The target was a transcriptional regulator from Bacillaceae.

Target sequence: MELNLVELPDHEKKIYEQIKKLSNPEKQMLWYLIKKTNIEGIALNPKIEKEMISLIKQEFIVINEIYKGEGFSFFILQKAPYLLRQLKKLGN

Starting antibody Fv, with its heavy (H:) and light (L:) chains each numbered sequentially: VH: EVQLQQSGAELVRPGASVKLSCTTSGFTLRYHLMHWVKQRPEQGLEWIGRLIVLNGVPKYDPKFQGKATITVDTSSNTAYLHLSSLTSEDTAVYYCDGEEILEYISYWGPGTSVTVSS VL: DIVMTQSPSSLTVTTGEKVTMTCKSSQSLLLEGSGSDQLTWYQQKPGQSPKLLIYWGSDRASGVPDRFTGSGSGTDFTLSISGVQAEDLAVYYCQNTYSDPLTFGAGTKLELK

Predicted complex (target, then binder):
Amino acid sequence: MELNLVELPDHEKKIYEQIKKLSNPEKQMLWYLIKKTNIEGIALNPKIEKEMISLIKQEFIVINEIYKGEGFSFFILQKAPYLLRQLKKLGN
Amino acid sequence: EVQLQQSGAELVRPGASVKLSCTTSGFTLRYHLMHWVKQRPEQGLEWIGRLIVLNGVPKYDPKFQGKATITVDTSSNTAYLHLSSLTSEDTAVYYCDGEEILEYISYWGPGTSVTVSS
Amino acid sequence: DIVMTQSPSSLTVTTGEKVTMTCKSSQSLLLEGSGSDQLTWYQQKPGQSPKLLIYWGSDRASGVPDRFTGSGSGTDFTLSISGVQAEDLAVYYCQNTYSDPLTFGAGTKLELK
């Protein structure tokens, strides 16, 4: 249920601290995208939603510009792969 | 200063095709959706479709599937609407709308009048 | 396709009055991810192209006066104008921005006496 912060790299601990400062709607959006990520850390969404703009500007999600399908593709927590794995386990 | 310019009025025969253009100035097309909207004389707005500029992927209202084709040339900052097999039902003003995805901004062009006469 | 129903089709009012018009969608426009309503309002003055007025149900676009208020959620949306001015003569359209096709309502025409 809880994150194992001791095992996170220091730069990912900093990213986790930045995530904690997000508004509740922004956290809910990030959580929603985390649960949808594939093994490569990529999530698809049909559109750019309100809270995603803030997440993009803060680089918690990054538009995957080579995606050729419908909607949009994002790299989720690209700089924090260990944090992403822990968060996905909590969502299960 | 952000502006959209649209190509000039078209008078065409039934069965012909036209290609309308919409050129942006003051910004570079990248993180945008380019929408096209039809407005028949004295009538409301009708969404034709949109194109995701970043990857060139379009989506259309089914009513315009086969009638309309939306494309973009990012090197010239220009979006296009191609209308085929024109009939009198296609007589309308056609607007482009540039939606900036990462800001809450929508820029409408002035419209292009297309008249299909027999 | 999401059907957008606007009412009334037209309104005639005196300058300074409060105006309310409605837009109903055939299904919810509330996105589960963001919790925002994907409903946009446009103003089209005579002889002009449409202009963005309200996005996400209630957020005013840049430069839109405070007298314009978008409210509602889900399937029922309202555009209100407090203290109507002569420059507000226009047709007002709502648009589903939830899912393709991005359908418009038929519009509400605002006229002055």

All structures and binding outcomes here were predicted by computer, and none was measured in an assay.

## Mutant 1

H:Tyr104Trp with L:Ser36Gly gave weaker predicted binding than the parent, the best design so far. In CDR-H3, H:Tyr104 had rested against the target's Ile53 and hydrogen-bonded to its Lys50 backbone, while L:Ser36 in CDR-L1 had grazed Lys50. The mutant could not be placed reliably, so neither swap could be singled out.

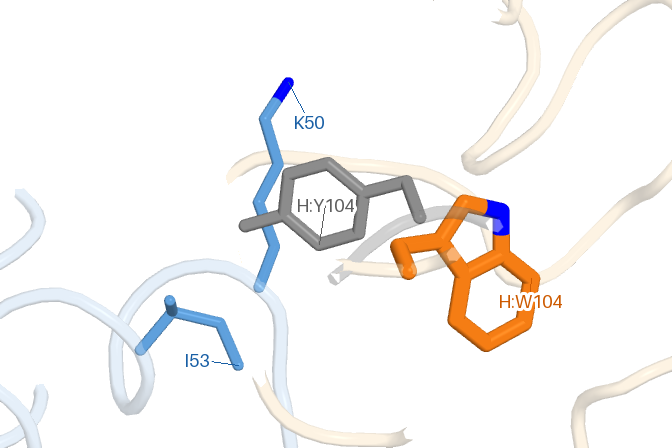
H:Tyr104Trp near Lys50 and Ile53, with the old side chain gray, the new one orange and target residues blue. Throughout, dashed lines are the polar contacts of just the one model drawn; the text follows the consensus of the predictions, so the two can differ.

## Mutant 2

Introducing L:Gly33Tyr left predicted binding about the same. The CDR-L1 glycine had only brushed the target's Met29, Tyr32 and Glu49. The new ring settled against Met29 and Tyr32, but H:Tyr104 lost Ile53, perhaps cancelling the gain. The parent was kept.

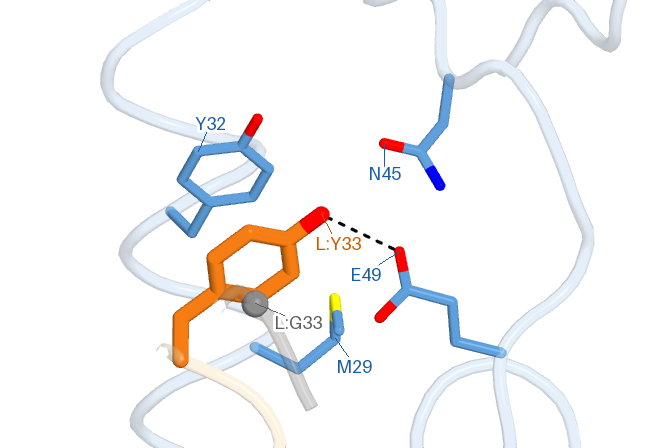
L:Gly33Tyr with target Met29, Tyr32, Asn45 and Glu49.

## Mutant 3

With H:Ile101Trp, H:Leu102Glu and L:Ser34Tyr, the modelled complex weakened greatly. In the parent, H:Ile101 lay against the target's Ile48 and Phe72, H:Leu102 against Ile56, and L:Ser34 hydrogen-bonded to Glu49. No dependable binding geometry emerged. Added bulk or a charge facing hydrophobic Ile56 could have been responsible.

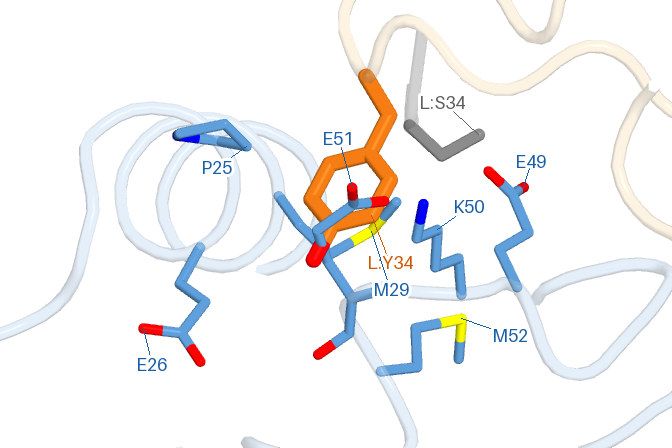
L:Ser34Tyr, overlaid on the parent's pose, near target Met29, Glu49, Lys50 and Glu51.

## Mutant 4

The L:Tyr98Gly mutant's predicted affinity rose far above the parent's. This CDR-L3 position made only glancing contact with the target's Lys47, before and after. The gains lay elsewhere: L:Ser34 and the L:Gly35 backbone hydrogen-bonded to Glu51, and H:Val57 reached Glu70. Removing the ring may have let the loops seat differently. This mutant became the parent.

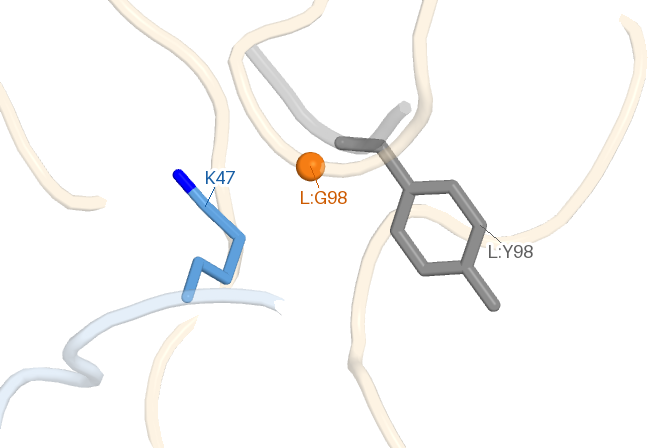
L:Tyr98Gly beside target Lys47.

## Mutant 5

L:Gly33Tyr, tried on the new parent, looked like a step backward in predicted binding. The ring again replaced faint contacts with packing against the target's Met29 and Tyr32. However, L:Glu32 lost Tyr32, the L:Ser36 backbone lost its bond to Glu51, and H:Val57 left Gly69. In both backgrounds, the ring seemed to gain contacts at the expense of others.

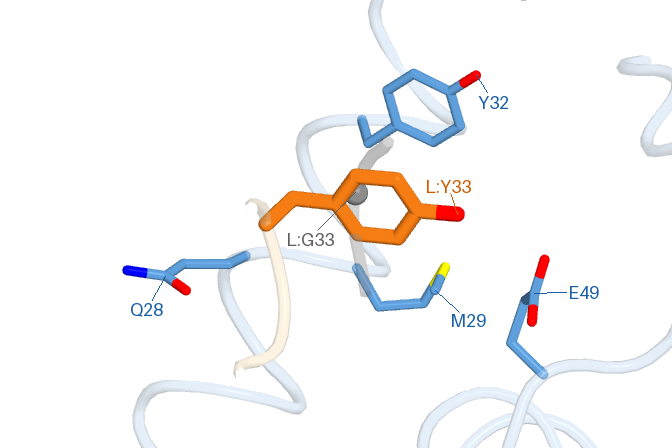
L:Gly33Tyr with target Gln28, Met29, Tyr32 and Glu49.

## Mutant 6

Against the parent, H:Ile52Leu with L:Asp59Lys was predicted to bind far more weakly. H:Ile52 in CDR-H2 had covered the target's Gly71 and Phe72, and L:Asp59 in CDR-L2 had formed a salt bridge with Lys50. The mutant's placement was too uncertain to read. Repulsion between the lysines was a plausible cause, though the reshaped side chain at H:52 may also have mattered.

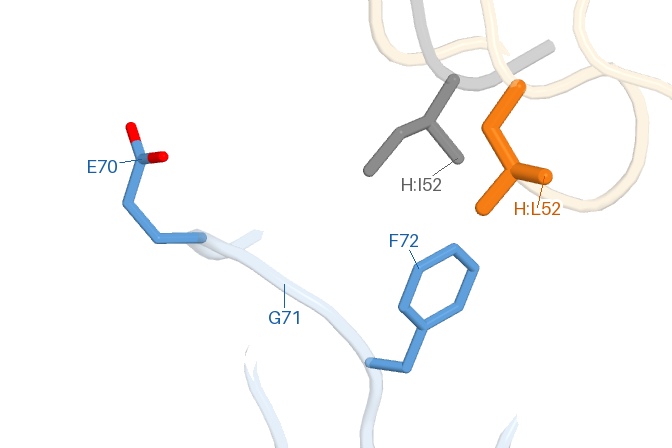
H:Ile52Leu near target Glu70, Gly71 and Phe72.

## Mutant 7

Introducing H:Glu103Lys, L:Leu31Ile and L:Glu32Tyr lowered predicted binding. The charge reversal removed a salt bridge to the target's Lys57, and neighboring H:Leu102 lost Ile56. L:Ile31 did not sustain the leucine's light contact with Lys47 and Glu49. L:Tyr32 lay against Pro46, Lys47 and Glu49, whereas the glutamate had met the target's Tyr32. The new packing apparently did not repay these losses.

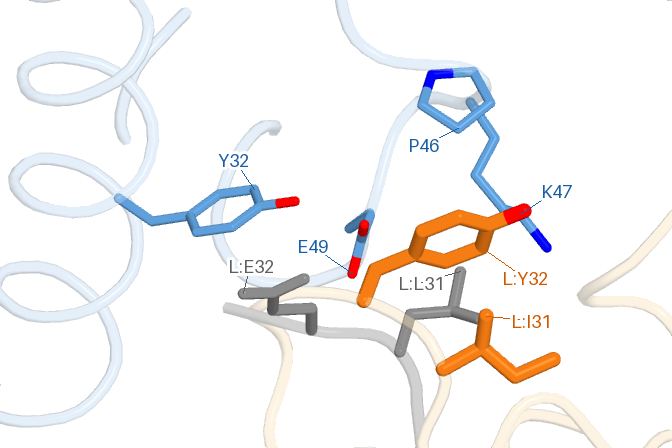
L:Glu32Tyr and L:Leu31Ile with target Tyr32, Pro46, Lys47 and Glu49.

## Mutant 8

With H:Tyr31Leu and L:Gly35Phe, the modelled complex held about as well as before. In CDR-H1, leucine lost the tyrosine's hydrogen bond to the target's Glu65 and only skimmed Ile63, where the ring had packed. L:Phe35 kept the backbone bond to Glu51 and added contact with Pro25 and Gln28. A loss and a gain may have balanced, and the parent stayed.

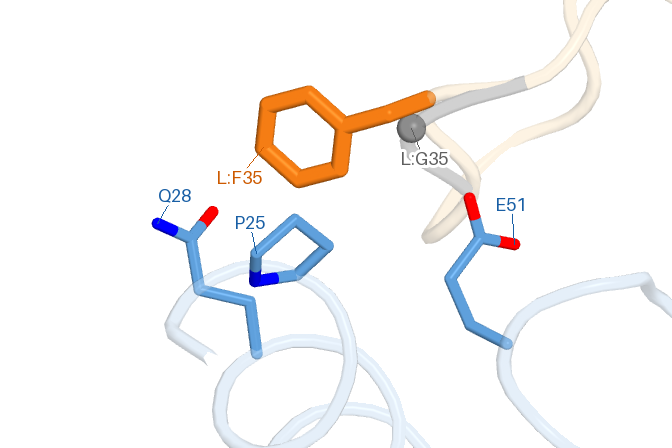
L:Gly35Phe with target Pro25, Gln28 and Glu51.

## Mutant 9

With L:Leu31Glu and L:Gly98Tyr, predicted affinity sank far below the parent's. L:Glu31 formed a salt bridge with the target's Lys47 but sat close to the like-charged Glu49. The restored L:Tyr98 made a backbone hydrogen bond to Lys47, yet the L:Ser34 bond to Glu51 and the H:Val57 contact with Glu70, both gained in mutant 4, disappeared. Either swap could have contributed.

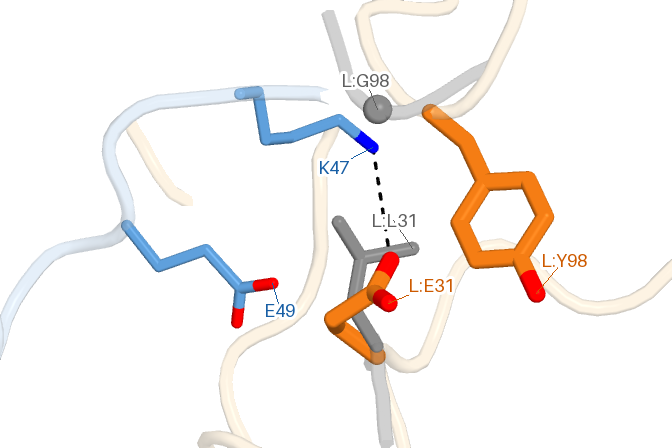
L:Leu31Glu and L:Gly98Tyr with target Lys47 and Glu49.

## Mutant 10

H:Val57Trp with L:Ser36Asn looked like a setback in the prediction. Tryptophan met the same target loop residues as valine, Gly69 and Glu70, while nearby CDR-H2 hydrogen bonds rearranged. L:Asn36 still touched Lys50 and bonded to Glu51, but lacked the serine's backbone bond. L:Ser34 also lost Glu51, and L:Glu32 lost Tyr32, so a loosened CDR-L1 may have been the cost.

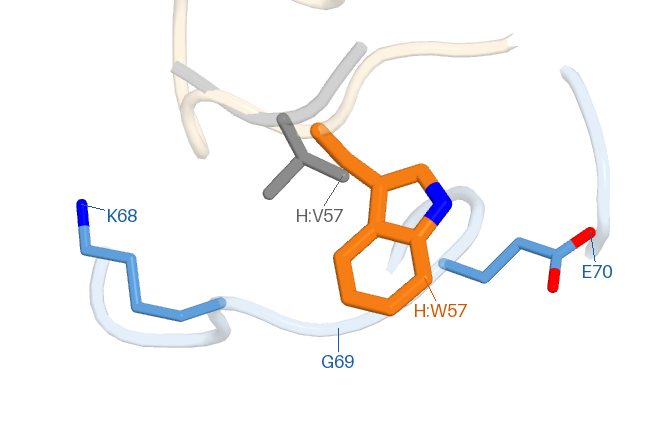
H:Val57Trp with target Lys68, Gly69 and Glu70.

## Mutant 11

Relative to the parent, H:Tyr31Leu, H:Ile101Val and H:Leu102Phe together gave far weaker predicted binding. H:Leu31 held neither the target's Ile63 nor Glu65. The shorter H:Val101 kept Ile48 but no longer reached Phe72, and H:Phe102 simply took over the contact with Ile56. Thinner coverage of Ile63 and Phe72, both on strands, was a likely explanation.

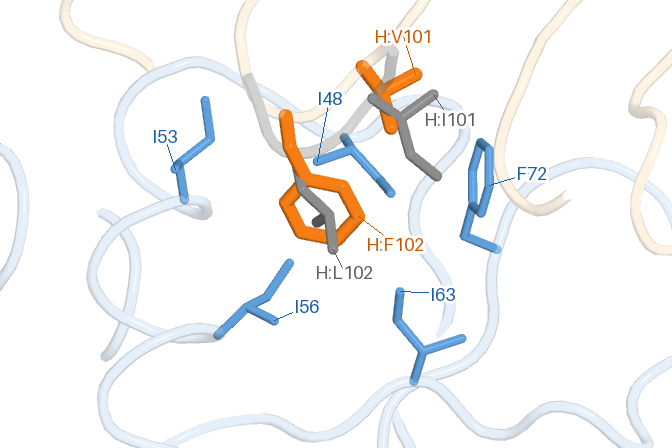
H:Leu102Phe and H:Ile101Val with target Ile48, Ile53, Ile56, Ile63 and Phe72.

## Mutant 12

Introducing L:Leu31Glu alone sharply lowered predicted binding. As in mutant 9, glutamate paired with the target's Lys47 while approaching Glu49, both of which leucine had merely brushed. L:Glu32 lost Tyr32, and the L:Ser36 backbone lost Glu51. This swap was thus sufficient for a large drop, probably because repulsion and the cost of shedding water outweighed the salt bridge.

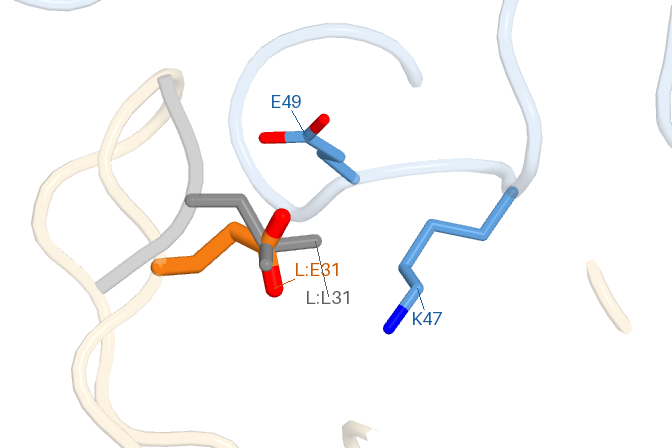
L:Leu31Glu with target Lys47 and Glu49.

## Mutant 13

With H:Leu54Phe, H:Asn55Thr and H:Lys59Val, all in CDR-H2, the modelled complex strengthened. H:Phe54 extended the leucine's contact with the target's Glu65 to Ile63 and Phe72, hydrophobic partners suited to an aromatic ring. H:Thr55 traded hydrogen bonds to the Tyr67 and Gly69 backbone for Glu65 packing and a backbone bond to Lys68. H:Val59 still touched Glu70, without the salt bridge.

Elsewhere, H:Leu33 reached Phe72, the H:Leu102 backbone bonded to Lys57, and L:Asp100 paired with Lys47, although H:Ile52 and H:Val57 lost some loop contacts. No swap was isolated, and all three passed into the new parent.

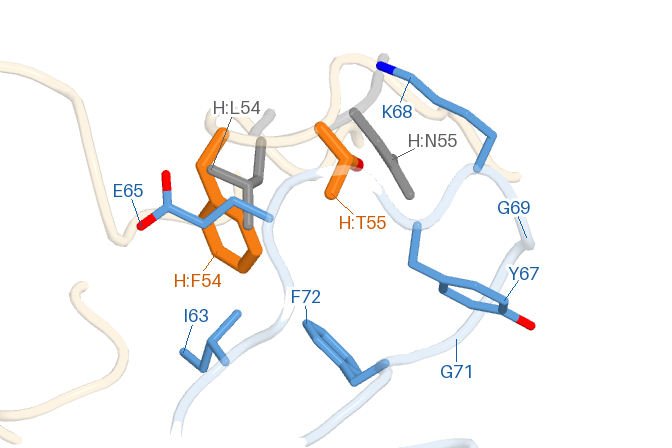
H:Asn55Thr and H:Leu54Phe with target Ile63, Glu65, Tyr67, Lys68 and Phe72.

## Mutant 14

With H:Tyr104Gln and L:Gly35Tyr, predicted affinity rose above the parent's. Glutamine only grazed the target's Ile53, where tyrosine had packed, and the H:Leu102 backbone lost Lys57. Like the phenylalanine in mutant 8, L:Tyr35 lay against Pro25 and Gln28 and kept the backbone bond to Glu51, but it also hydrogen-bonded to Gln28. L:Gln38 gained a bond to the Ile48 backbone. The contacts pointed to L:Tyr35 as the likelier contributor, though neither swap was tried alone. Both were carried forward.

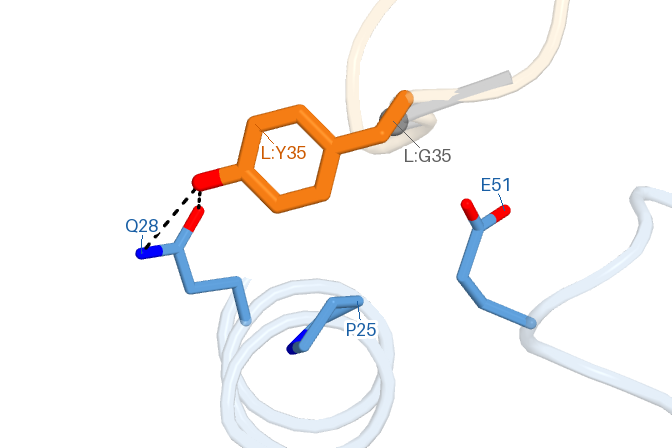
L:Gly35Tyr with target Pro25, Gln28 and Glu51.

## Mutant 15

L:Gln38Trp looked like a step backward in predicted binding. The glutamine's hydrogen bond to the target's Ile48 backbone gave way to packing along Lys47, Ile48 and Glu49. Despite gains at Glu49, Glu51 and Lys57, L:Leu31 lost Lys47 and Glu49, and H:Leu33 lost Phe72. The bulky ring seemed to displace useful contacts, and the parent was retained.

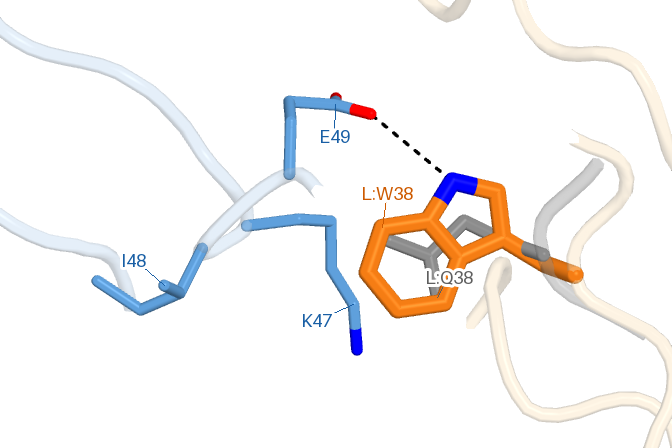
L:Gln38Trp with target Lys47, Ile48 and Glu49.

## What the predictions favored

Mutant 14 was the best design, with a confidently modelled interface and far stronger predicted binding than the start. It carried H:Leu54Phe, H:Asn55Thr, H:Lys59Val, H:Tyr104Gln, L:Gly35Tyr and L:Tyr98Gly.

Final sequence: VH: EVQLQQSGAELVRPGASVKLSCTTSGFTLRYHLMHWVKQRPEQGLEWIGRLIVFTGVPVYDPKFQGKATITVDTSSNTAYLHLSSLTSEDTAVYYCDGEEILEQISYWGPGTSVTVSS VL: DIVMTQSPSSLTVTTGEKVTMTCKSSQSLLLEGSYSDQLTWYQQKPGQSPKLLIYWGSDRASGVPDRFTGSGSGTDFTLSISGVQAEDLAVYYCQNTGSDPLTFGAGTKLELK

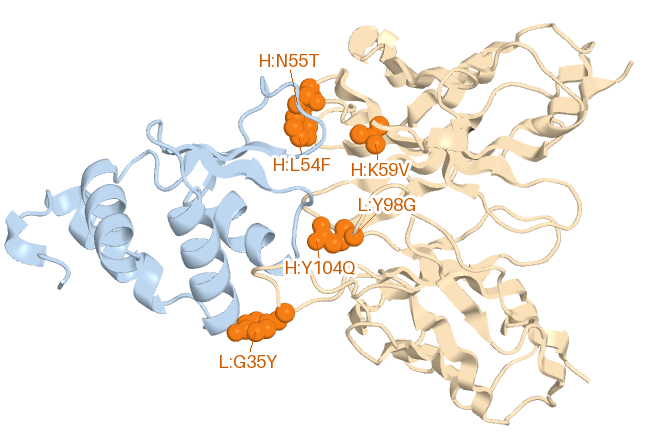
The final complex, with the target pale blue, the binder pale orange and side chains that differ from the start as orange spheres.

On the heavy chain, the predictions favored hydrophobic coverage of the target's Ile63 and Phe72 by H:Tyr31, H:Leu33, H:Ile52 and H:Phe54, with H:Ile101 against Ile48 and H:Leu102 against Ile56. Complementary charges accompanied this packing: H:Arg30 with Glu65, H:Glu103 with Lys57, L:Asp59 with Lys50 and L:Asp100 with Lys47. The salt bridge to Glu70 appeared dispensable.

On the light chain, they favored small hydrogen-bonding residues at L:34 and L:36 facing Glu51, tyrosine at L:35 over Pro25 and Gln28, and glutamine at L:38. Glycine in place of tyrosine at L:98 was the only swap shown to help on its own.

They disfavored glutamate at L:31 beside Glu49, tryptophan at L:38 and, once L:Gly98 was present, tyrosine at L:33. Reversing the charges facing Lys50 or Lys57 also appeared unwise, though this was tried only in combinations. Larger side chains seemed most useful where they reached new target surface without dislodging their neighbors.